# Shaping a minibinder against the laminin G-like domain of contactin-associated protein-like 3B

The binder covered a face of β-strands, bordered by loops, on the laminin G-like domain of human contactin-associated protein-like 3B. This surface presented aromatic side chains alongside acidic, basic and small polar ones. The binder was a helical protein of 72 residues, whose second helix lay against the strands with support from the first and third.

Target sequence: VPVTFLSSRSYLALPGNSGEDKVSVTFQFRTWNRAGHLLFGELQRGSGSFVLFLKDGKLKLSLFQAGQSPRNVTAGAGLNDGQWHSVSFSAKWSHMNVVVDDDTAVQPLVAVLIDSGDTYYFGGCLGNSSGSGCKSPLGGFQGCLRLITIGDKAVDPILVQQGALGSFRDLQIDSC

Starting binder sequence: GELEELKKAVKEFKQAEREYAALRKRKLAEAKSEEERKKVELELRGIMRGIILKYIDYFWIDEFDEAWKQAQ

A model of the two together, with the target as the first chain:
Amino acid sequence: VPVTFLSSRSYLALPGNSGEDKVSVTFQFRTWNRAGHLLFGELQRGSGSFVLFLKDGKLKLSLFQAGQSPRNVTAGAGLNDGQWHSVSFSAKWSHMNVVVDDDTAVQPLVAVLIDSGDTYYFGGCLGNSSGSGCKSPLGGFQGCLRLITIGDKAVDPILVQQGALGSFRDLQIDSC
Amino acid sequence: GELEELKKAVKEFKQAEREYAALRKRKLAEAKSEEERKKVELELRGIMRGIILKYIDYFWIDEFDEAWKQAQ
């Protein structure tokens, strides 16, 4: 069941797997836009955050841990071609790993403990749920998502539509 | 020059991150109910978002790691 992000103000907020000692998210996306904020999340107890975004048709991820230099990876190219692309992001105590279609980027981590946070935000502007839009030069994500998995649990967009899972704005569910 | 501008931006980011950490600790300690905690968490997320958006392009400059080591 795909989900359409109708405008740069569209977002999907989903619960995470609190208490996990890793971050694990997979999904597929398609878009024509060269840029946009795809995914934002926080680590437990304010210990960090991460941003996954498109820029210049490439997937970029920045991981912020308190007191550490940000960790950055880039994967893929030409991803704004309107075709489905697969993304897998994981971060665990010794490394983080991003896979886009078979292009793997790995970055070692300094801090050992990675605790997933309570909420993952797709689209929008880094967890901004106020509806004021994204003033970032990258903008919000416009396009489609499908096959979302958080912590090895598949997300059912029909439950989101029914108000039984997470929250959203300006989405067309079961359509792309 | 260009490296000095980057060092200045990194120094500002480090300071903003420290100020955010202190603010987060204080605000969460002051929250007296679950509803107030949720409101505080939303506010804090907005502040962190602003810090990230302001500085994120600097993190990808080739000299970033050197600037990070040298910035206070």

Nothing was tested at the bench; all structures and effects on binding were computed. Each round mutated the working design, meaning the best variant up to that point, and was judged against it.

## Round 1: R24V and F64Y

Our model estimated that R24V with F64Y diminished binding. Binder R24, in helix 1, had rested against target G46, and binder F64, in helix 3, against target P70. Valine shortened the first side chain, and tyrosine added a hydroxyl to the second. The variant could not be placed reliably on the target, so the cause remained unclear. The starting sequence stayed as the working design.

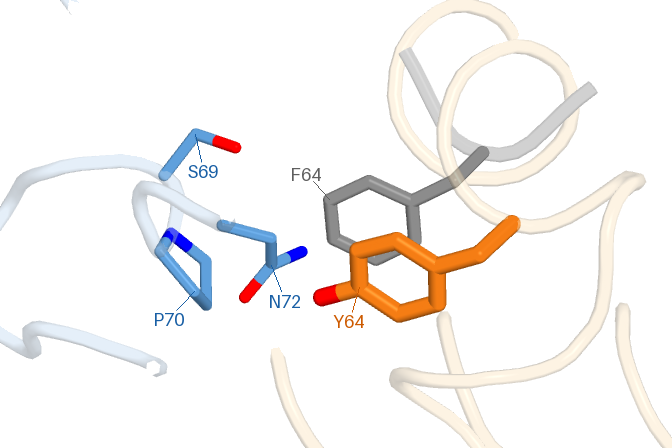
Binder mutation F64Y is shown with the old side chain in gray, the new one in orange, and target S69, P70 and N72 in blue. Dashes in these pictures mark polar contacts in a single prediction; the text goes by what most predictions agree on, which may be fewer bonds.

## Round 2: R49L and F59V

For binding to the target, R49L with F59V was predicted to be highly beneficial. In helix 2, binder R49 had lain against target loop residues L126 and N128, whereas leucine packed against target F40 on the strands. Valine at binder position 59 preserved the contacts with target F64 and P70 and the backbone hydrogen bond to target N72. Binder Y20 also gained a hydrogen bond to target E42.

Covering an aromatic ring with leucine plausibly helped, although the effects of the paired mutations could not be separated. Both entered the working design.

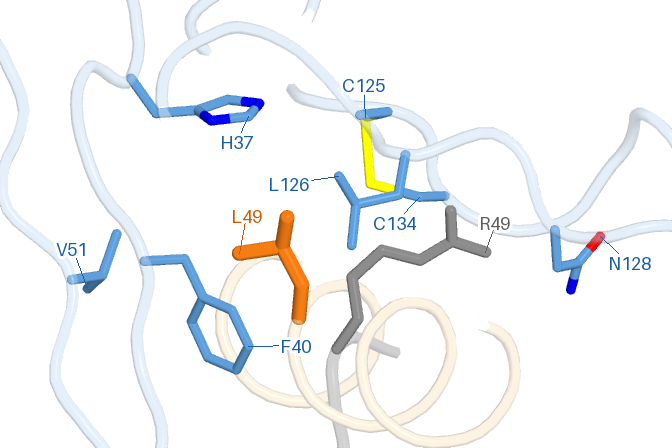
Binder mutation R49L is shown with target F40, L126 and N128.

## Round 3: L53V and D65Y

With L53V and D65Y, the binder was expected to bind the target far less avidly. Binder L53, in helix 2, had touched target S136, while binder D65, in helix 3, had formed a hydrogen bond with target S69. Valine has less reach than leucine and favors helices less, and tyrosine is a bulky substitute for aspartate. Either could have mattered, but no dependable complex emerged to show how. Neither was kept.

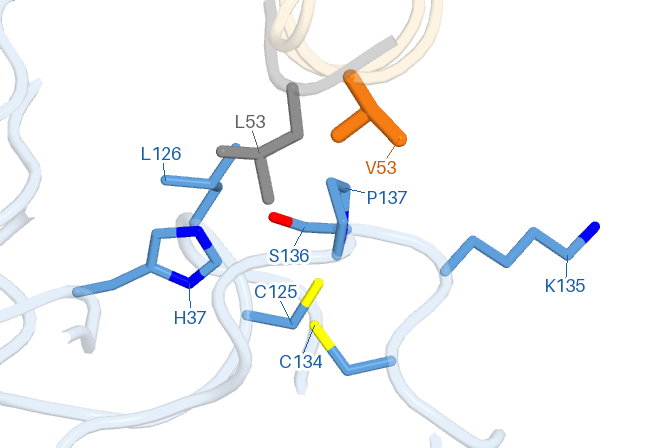
Binder mutation L53V is shown near target H37, L126 and S136.

## Round 4: I56E

In the prediction, I56E seemed to diminish affinity sharply. Binder I56, in helix 2, had packed against the ring of target F53. The variant had no well-defined placement, but a likely explanation was that glutamate removed a hydrophobic contact and brought a charge to a place where it would have to shed water. The working design retained isoleucine.

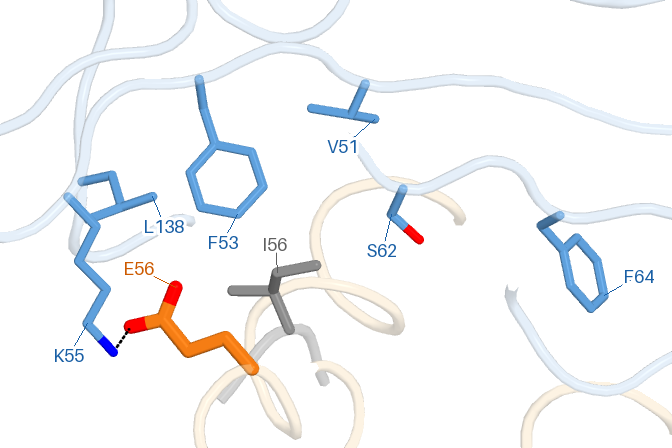
Binder mutation I56E is shown with target V51, F53 and L138.

## Round 5: L53K and F64Y

Compared with the working design, the variant carrying L53K and F64Y was much weaker in predicted binding. Lysine introduced a charge where binder L53 had met target S136, and tyrosine made the binder ring beside target P70 more polar. The new contacts could not be established with confidence. Both positions had been mutated in earlier unfavorable pairs, so neither could be singled out, and the variant was set aside.

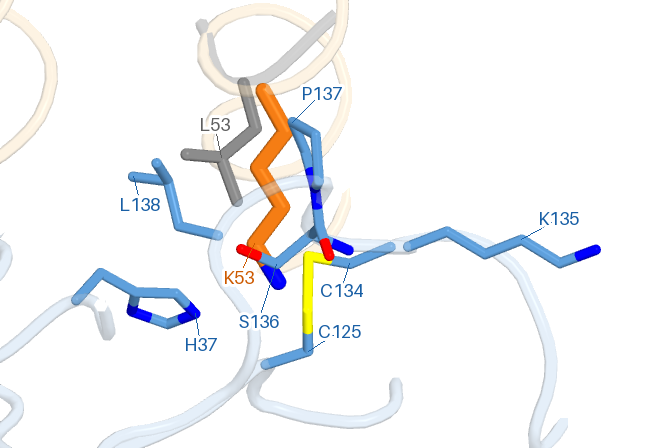
Binder mutation L53K, overlaid on the earlier design's pose, is shown near target H37, S136 and P137.

## Round 6: E41M and L53R

Our model estimated that E41M with L53R greatly diminished binding. Binder E41, in helix 2, had sat near the like charge of target D118. Methionine removed that pairing but only grazed target T119 and Y121. Arginine at binder position 53 lay against target L126, where leucine had met target S136.

The binder also shifted, so that its R45 lost a hydrogen bond to target Y121 and its W60 lost contact with target F53. This disturbance may have outweighed any relief of repulsion. Both mutations were dropped.

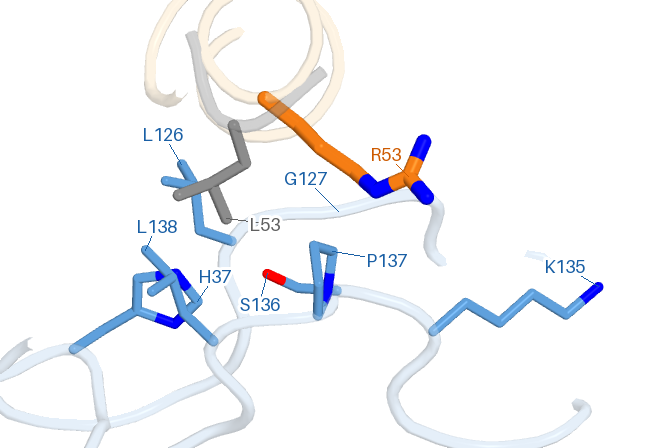
Binder mutation L53R is shown with target H37, L126 and S136.

## Round 7: E41L and I52F

For binding to the target, E41L with I52F was predicted to be very harmful. Leucine, like methionine, removed the charge near target D118 but scarcely reached target T119 and Y121. Binder I52, in helix 2, had spanned target F40 and F64; phenylalanine instead met target F53, S62 and F64.

Other contacts rearranged. Binder L49 moved from target F40 to V51, binder V59 lost target F64, and binder R45 traded its hydrogen bond with target Y121 for one with the backbone of target G123. Although binder F13 gained contact with target P70, the larger ring may have spoiled the fit around target F40. The working design was unchanged.

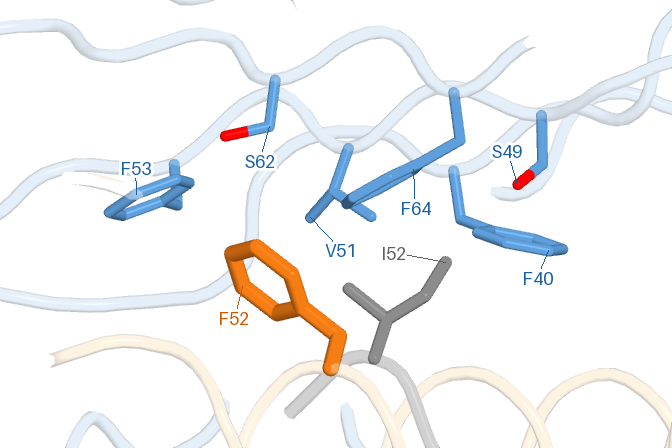
Binder mutation I52F is shown among target F40, F53, S62 and F64.

## Round 8: L42M and W60I

With L42M and W60I, the binder was expected to bind the target more avidly. In helix 2, binder L42 had packed against target Y121 and L126, and the longer, flexible methionine also reached target Y11 and G127. Binder W60 had contacted target F53, K60, N72 and V73 and formed a hydrogen bond with target S62. The smaller isoleucine lay against only target K55 and K60, whose side chains have hydrocarbon stems.

Elsewhere, binder R45 gained a salt bridge to target D118, and binder I56 reached target L138. Methionine's broader packing was a plausible source of the gain, but neither mutation was tried alone. Both were carried forward.

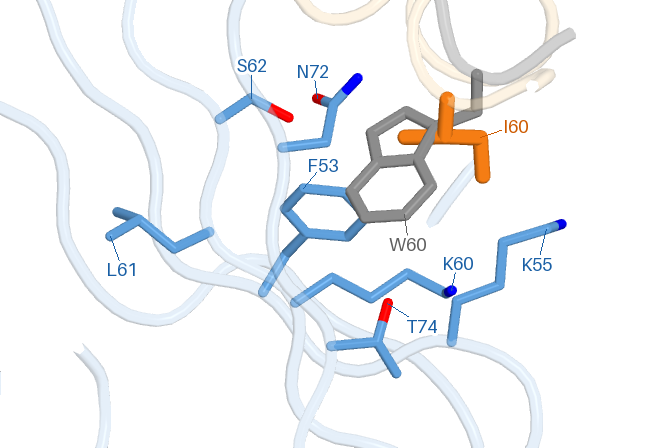
Binder mutation W60I is shown with target F53, K55, K60 and S62.

## Round 9: R45A

R45A seemed to enhance the modelled affinity. Binder R45, in helix 2, had formed salt bridges with target E42 and D118 and a hydrogen bond with target Y121. Alanine gave these up but still packed against target F40 and Y121. Binder Y20 now leaned on target E42 and binder I52 on target F40, while binder I56 lost target L138.

The contacts alone did not fully explain the result. Arginine is costly to immobilize and strip of water, so a small, helix-favoring residue may have offered a better balance and let its neighbors settle. R45A joined the working design.

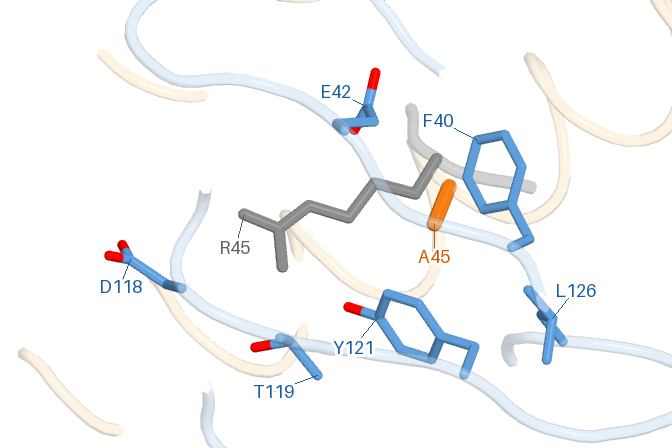
Binder mutation R45A is shown with target F40, E42, D118 and Y121.

## Round 10: G46W and L53W

Against the working design, G46W with L53W gave much weaker computed binding. In helix 2, binder G46 had just brushed target L126, and binder L53 had fitted against target H37 and S136. Placing large indole rings on the same side of the helix may have crowded the target loop, although no reliable structure was available to support this. Neither mutation was retained.

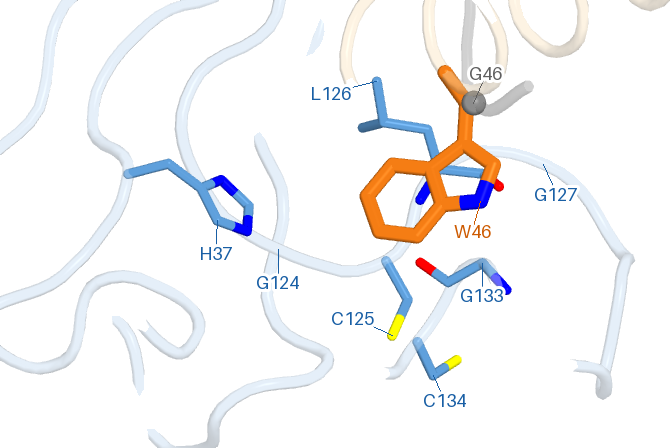
Binder mutation G46W, overlaid on the earlier design's pose, is shown near target G124, L126 and G127.

## Round 11: E17M and M42I

Our model estimated that E17M with M42I severely diminished binding. Binder E17, in helix 1, had made only glancing contact with target F64, whereas binder M42 had nestled against target Y11, Y121 and L126. Shorter, β-branched isoleucine might not have reached across that group. With the variant's placement uncertain and E17M also present, this remained an inference. The pair was discarded.

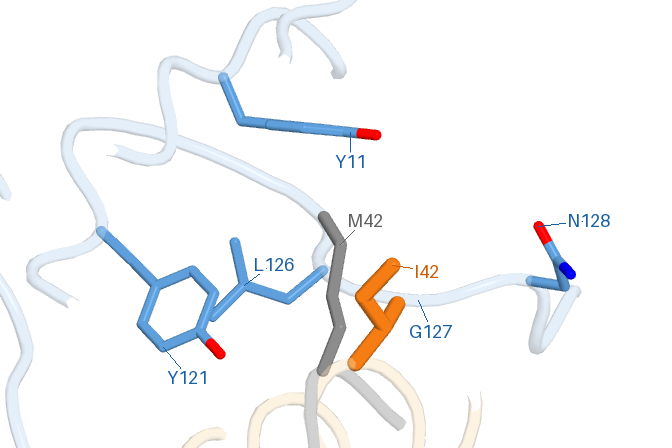
Binder mutation M42I, overlaid on the earlier design's pose, is shown with target Y11, Y121 and L126.

## Round 12: M42A and V59F

For binding to the target, M42A with V59F was predicted to be strongly harmful. Alanine gave up methionine's packing and merely skimmed target Y121, L126 and G127. Phenylalanine at binder position 59 still met target F64 and P70, but the backbone hydrogen bond to target N72 disappeared. The starting design had made that bond with phenylalanine present, so the ring did not in itself prevent it. Either loss could have contributed, and the working design kept M42 and V59.

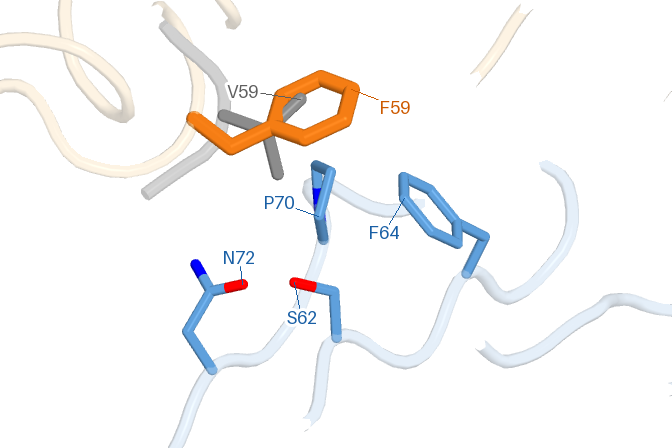
Binder mutation V59F is shown with target F64, P70 and N72.

## Round 13: E41D and I52K

With E41D and I52K, the binder was expected to bind the target less avidly. The shorter aspartate no longer approached target D118 and hardly touched target Y121. Lysine at binder position 52 kept contact with target F64 but exchanged target F40 for V51.

Binder L49 and I56 gained contacts with target V51 and L138, respectively, while target E42 lost its packing with binder Y20 and its salt bridge with binder R24. Lysine's stem probably replaced isoleucine only in part on this nonpolar patch, though E41D may have shared the blame. Neither was adopted.

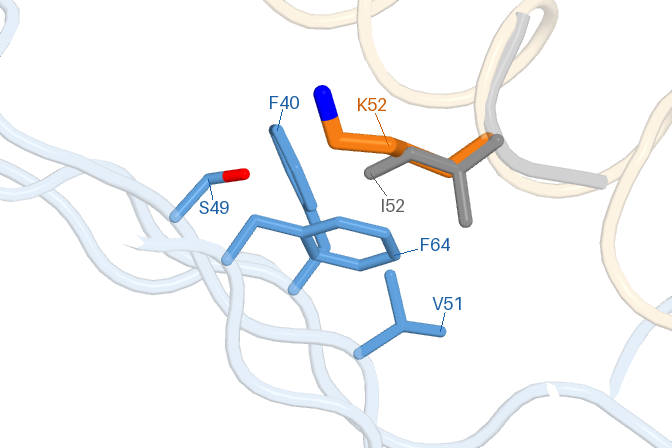
Binder mutation I52K is shown with target F40, V51 and F64.

## Round 14: F13E and D57E

F13E with D57E seemed to diminish the predicted affinity greatly. Binder F13, in helix 1, had packed against target F64, a ring that glutamate barely reached. In helix 2, lengthening binder D57 to glutamate preserved the charge but broke the salt bridge to target K55. This round alone could not distinguish the cost of the aromatic contact from that of the ion pair. The working design stood.

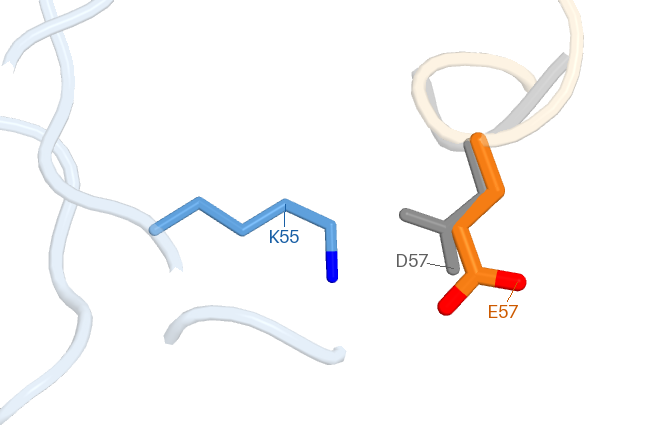
Binder mutation D57E is shown beside target K55.

## Round 15: W68S

Relative to the working design, W68S gave weaker predicted binding. Binder W68, in helix 3, had covered target loop residues Q68, S69 and P70. Serine kept only a light touch on target S69. Binder D65 gained packing against that same residue, but this apparently did not replace the broad surface of the indole. Tryptophan was retained.

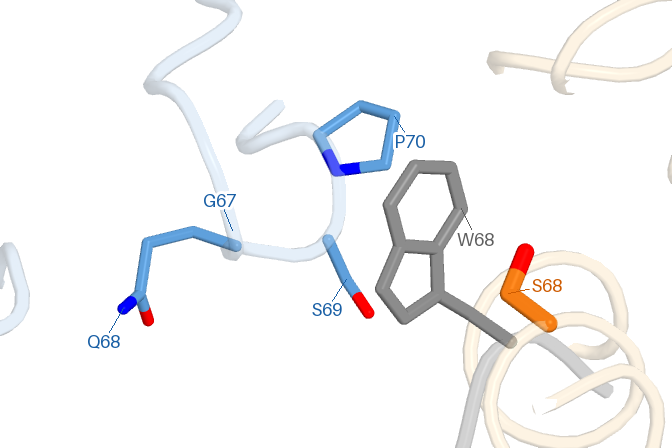
Binder mutation W68S is shown with target Q68, S69 and P70.

## Round 16: D57E

Our model estimated that D57E alone left binding about the same. Glutamate rested against target K55 without aspartate's salt bridge, and binder R37 lost its salt bridge to target D118. These ion pairs therefore appeared to offer little net benefit, which pointed to F13E as the likely main cause of the decline in round 14. The working design kept D57.

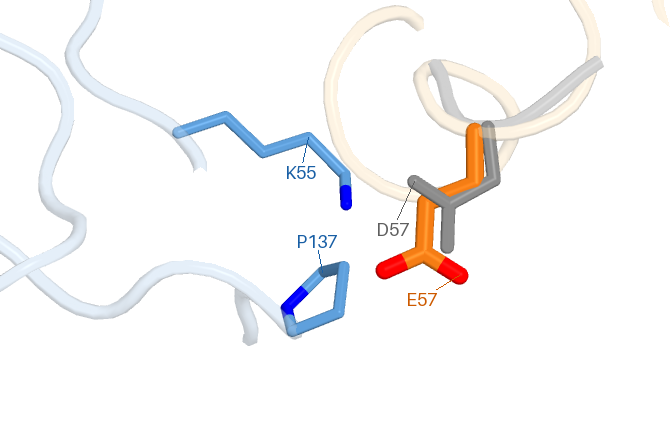
Binder mutation D57E is shown next to target K55.

## The final design

The best design overall came from round 9 and carried L42M, R45A, R49L, F59V and W60I, all in helix 2. Its predicted binding was far better than that of the starting design, and its interface was modelled with confidence.

Final binder sequence: GELEELKKAVKEFKQAEREYAALRKRKLAEAKSEEERKKVEMELAGIMLGIILKYIDYVIIDEFDEAWKQAQ

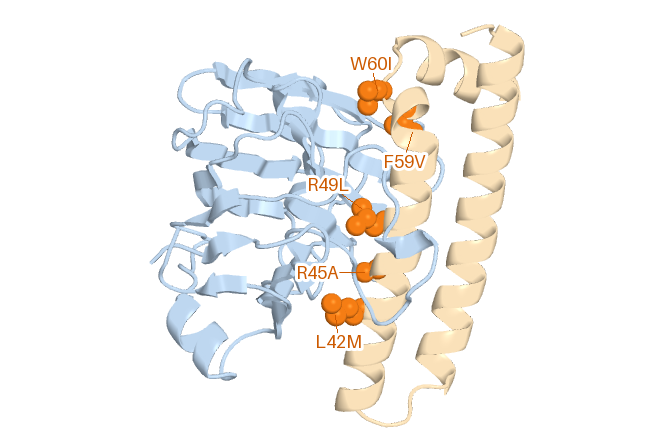
The whole final complex is shown with the target in pale blue, the binder in pale orange, and the side chains that differ from the start as orange spheres.

## What the predictions favored for this target

The predictions favored a helix presenting small or medium nonpolar side chains to the target's aromatic strands. Binder A45, L49, I52, I56 and V59 together covered target F40, F53, F64 and Y121. The clearest evidence came from single mutations: alanine outperformed arginine at binder position 45, and isoleucine far outperformed glutamate at 56. Paired mutations gave less direct support for binder M42 against target Y11, Y121 and L126, binder L53 beside target H37 and S136, and binder I60 beside target K55.

On the flanking helices, the predictions favored aromatic rings, with binder F13 on target F64 and binder W68 over the target loop from Q68 to P70. Salt bridges from binder positions 45 and 57 appeared dispensable.

The predictions argued against acidic residues at binder positions 13 and 56 and a small polar residue at 68. More tentatively, because these mutations came in pairs, they disfavored lysine or phenylalanine at binder position 52, tryptophan at 46, alanine or isoleucine at 42, tyrosine at 64, and every replacement tried for leucine at 53.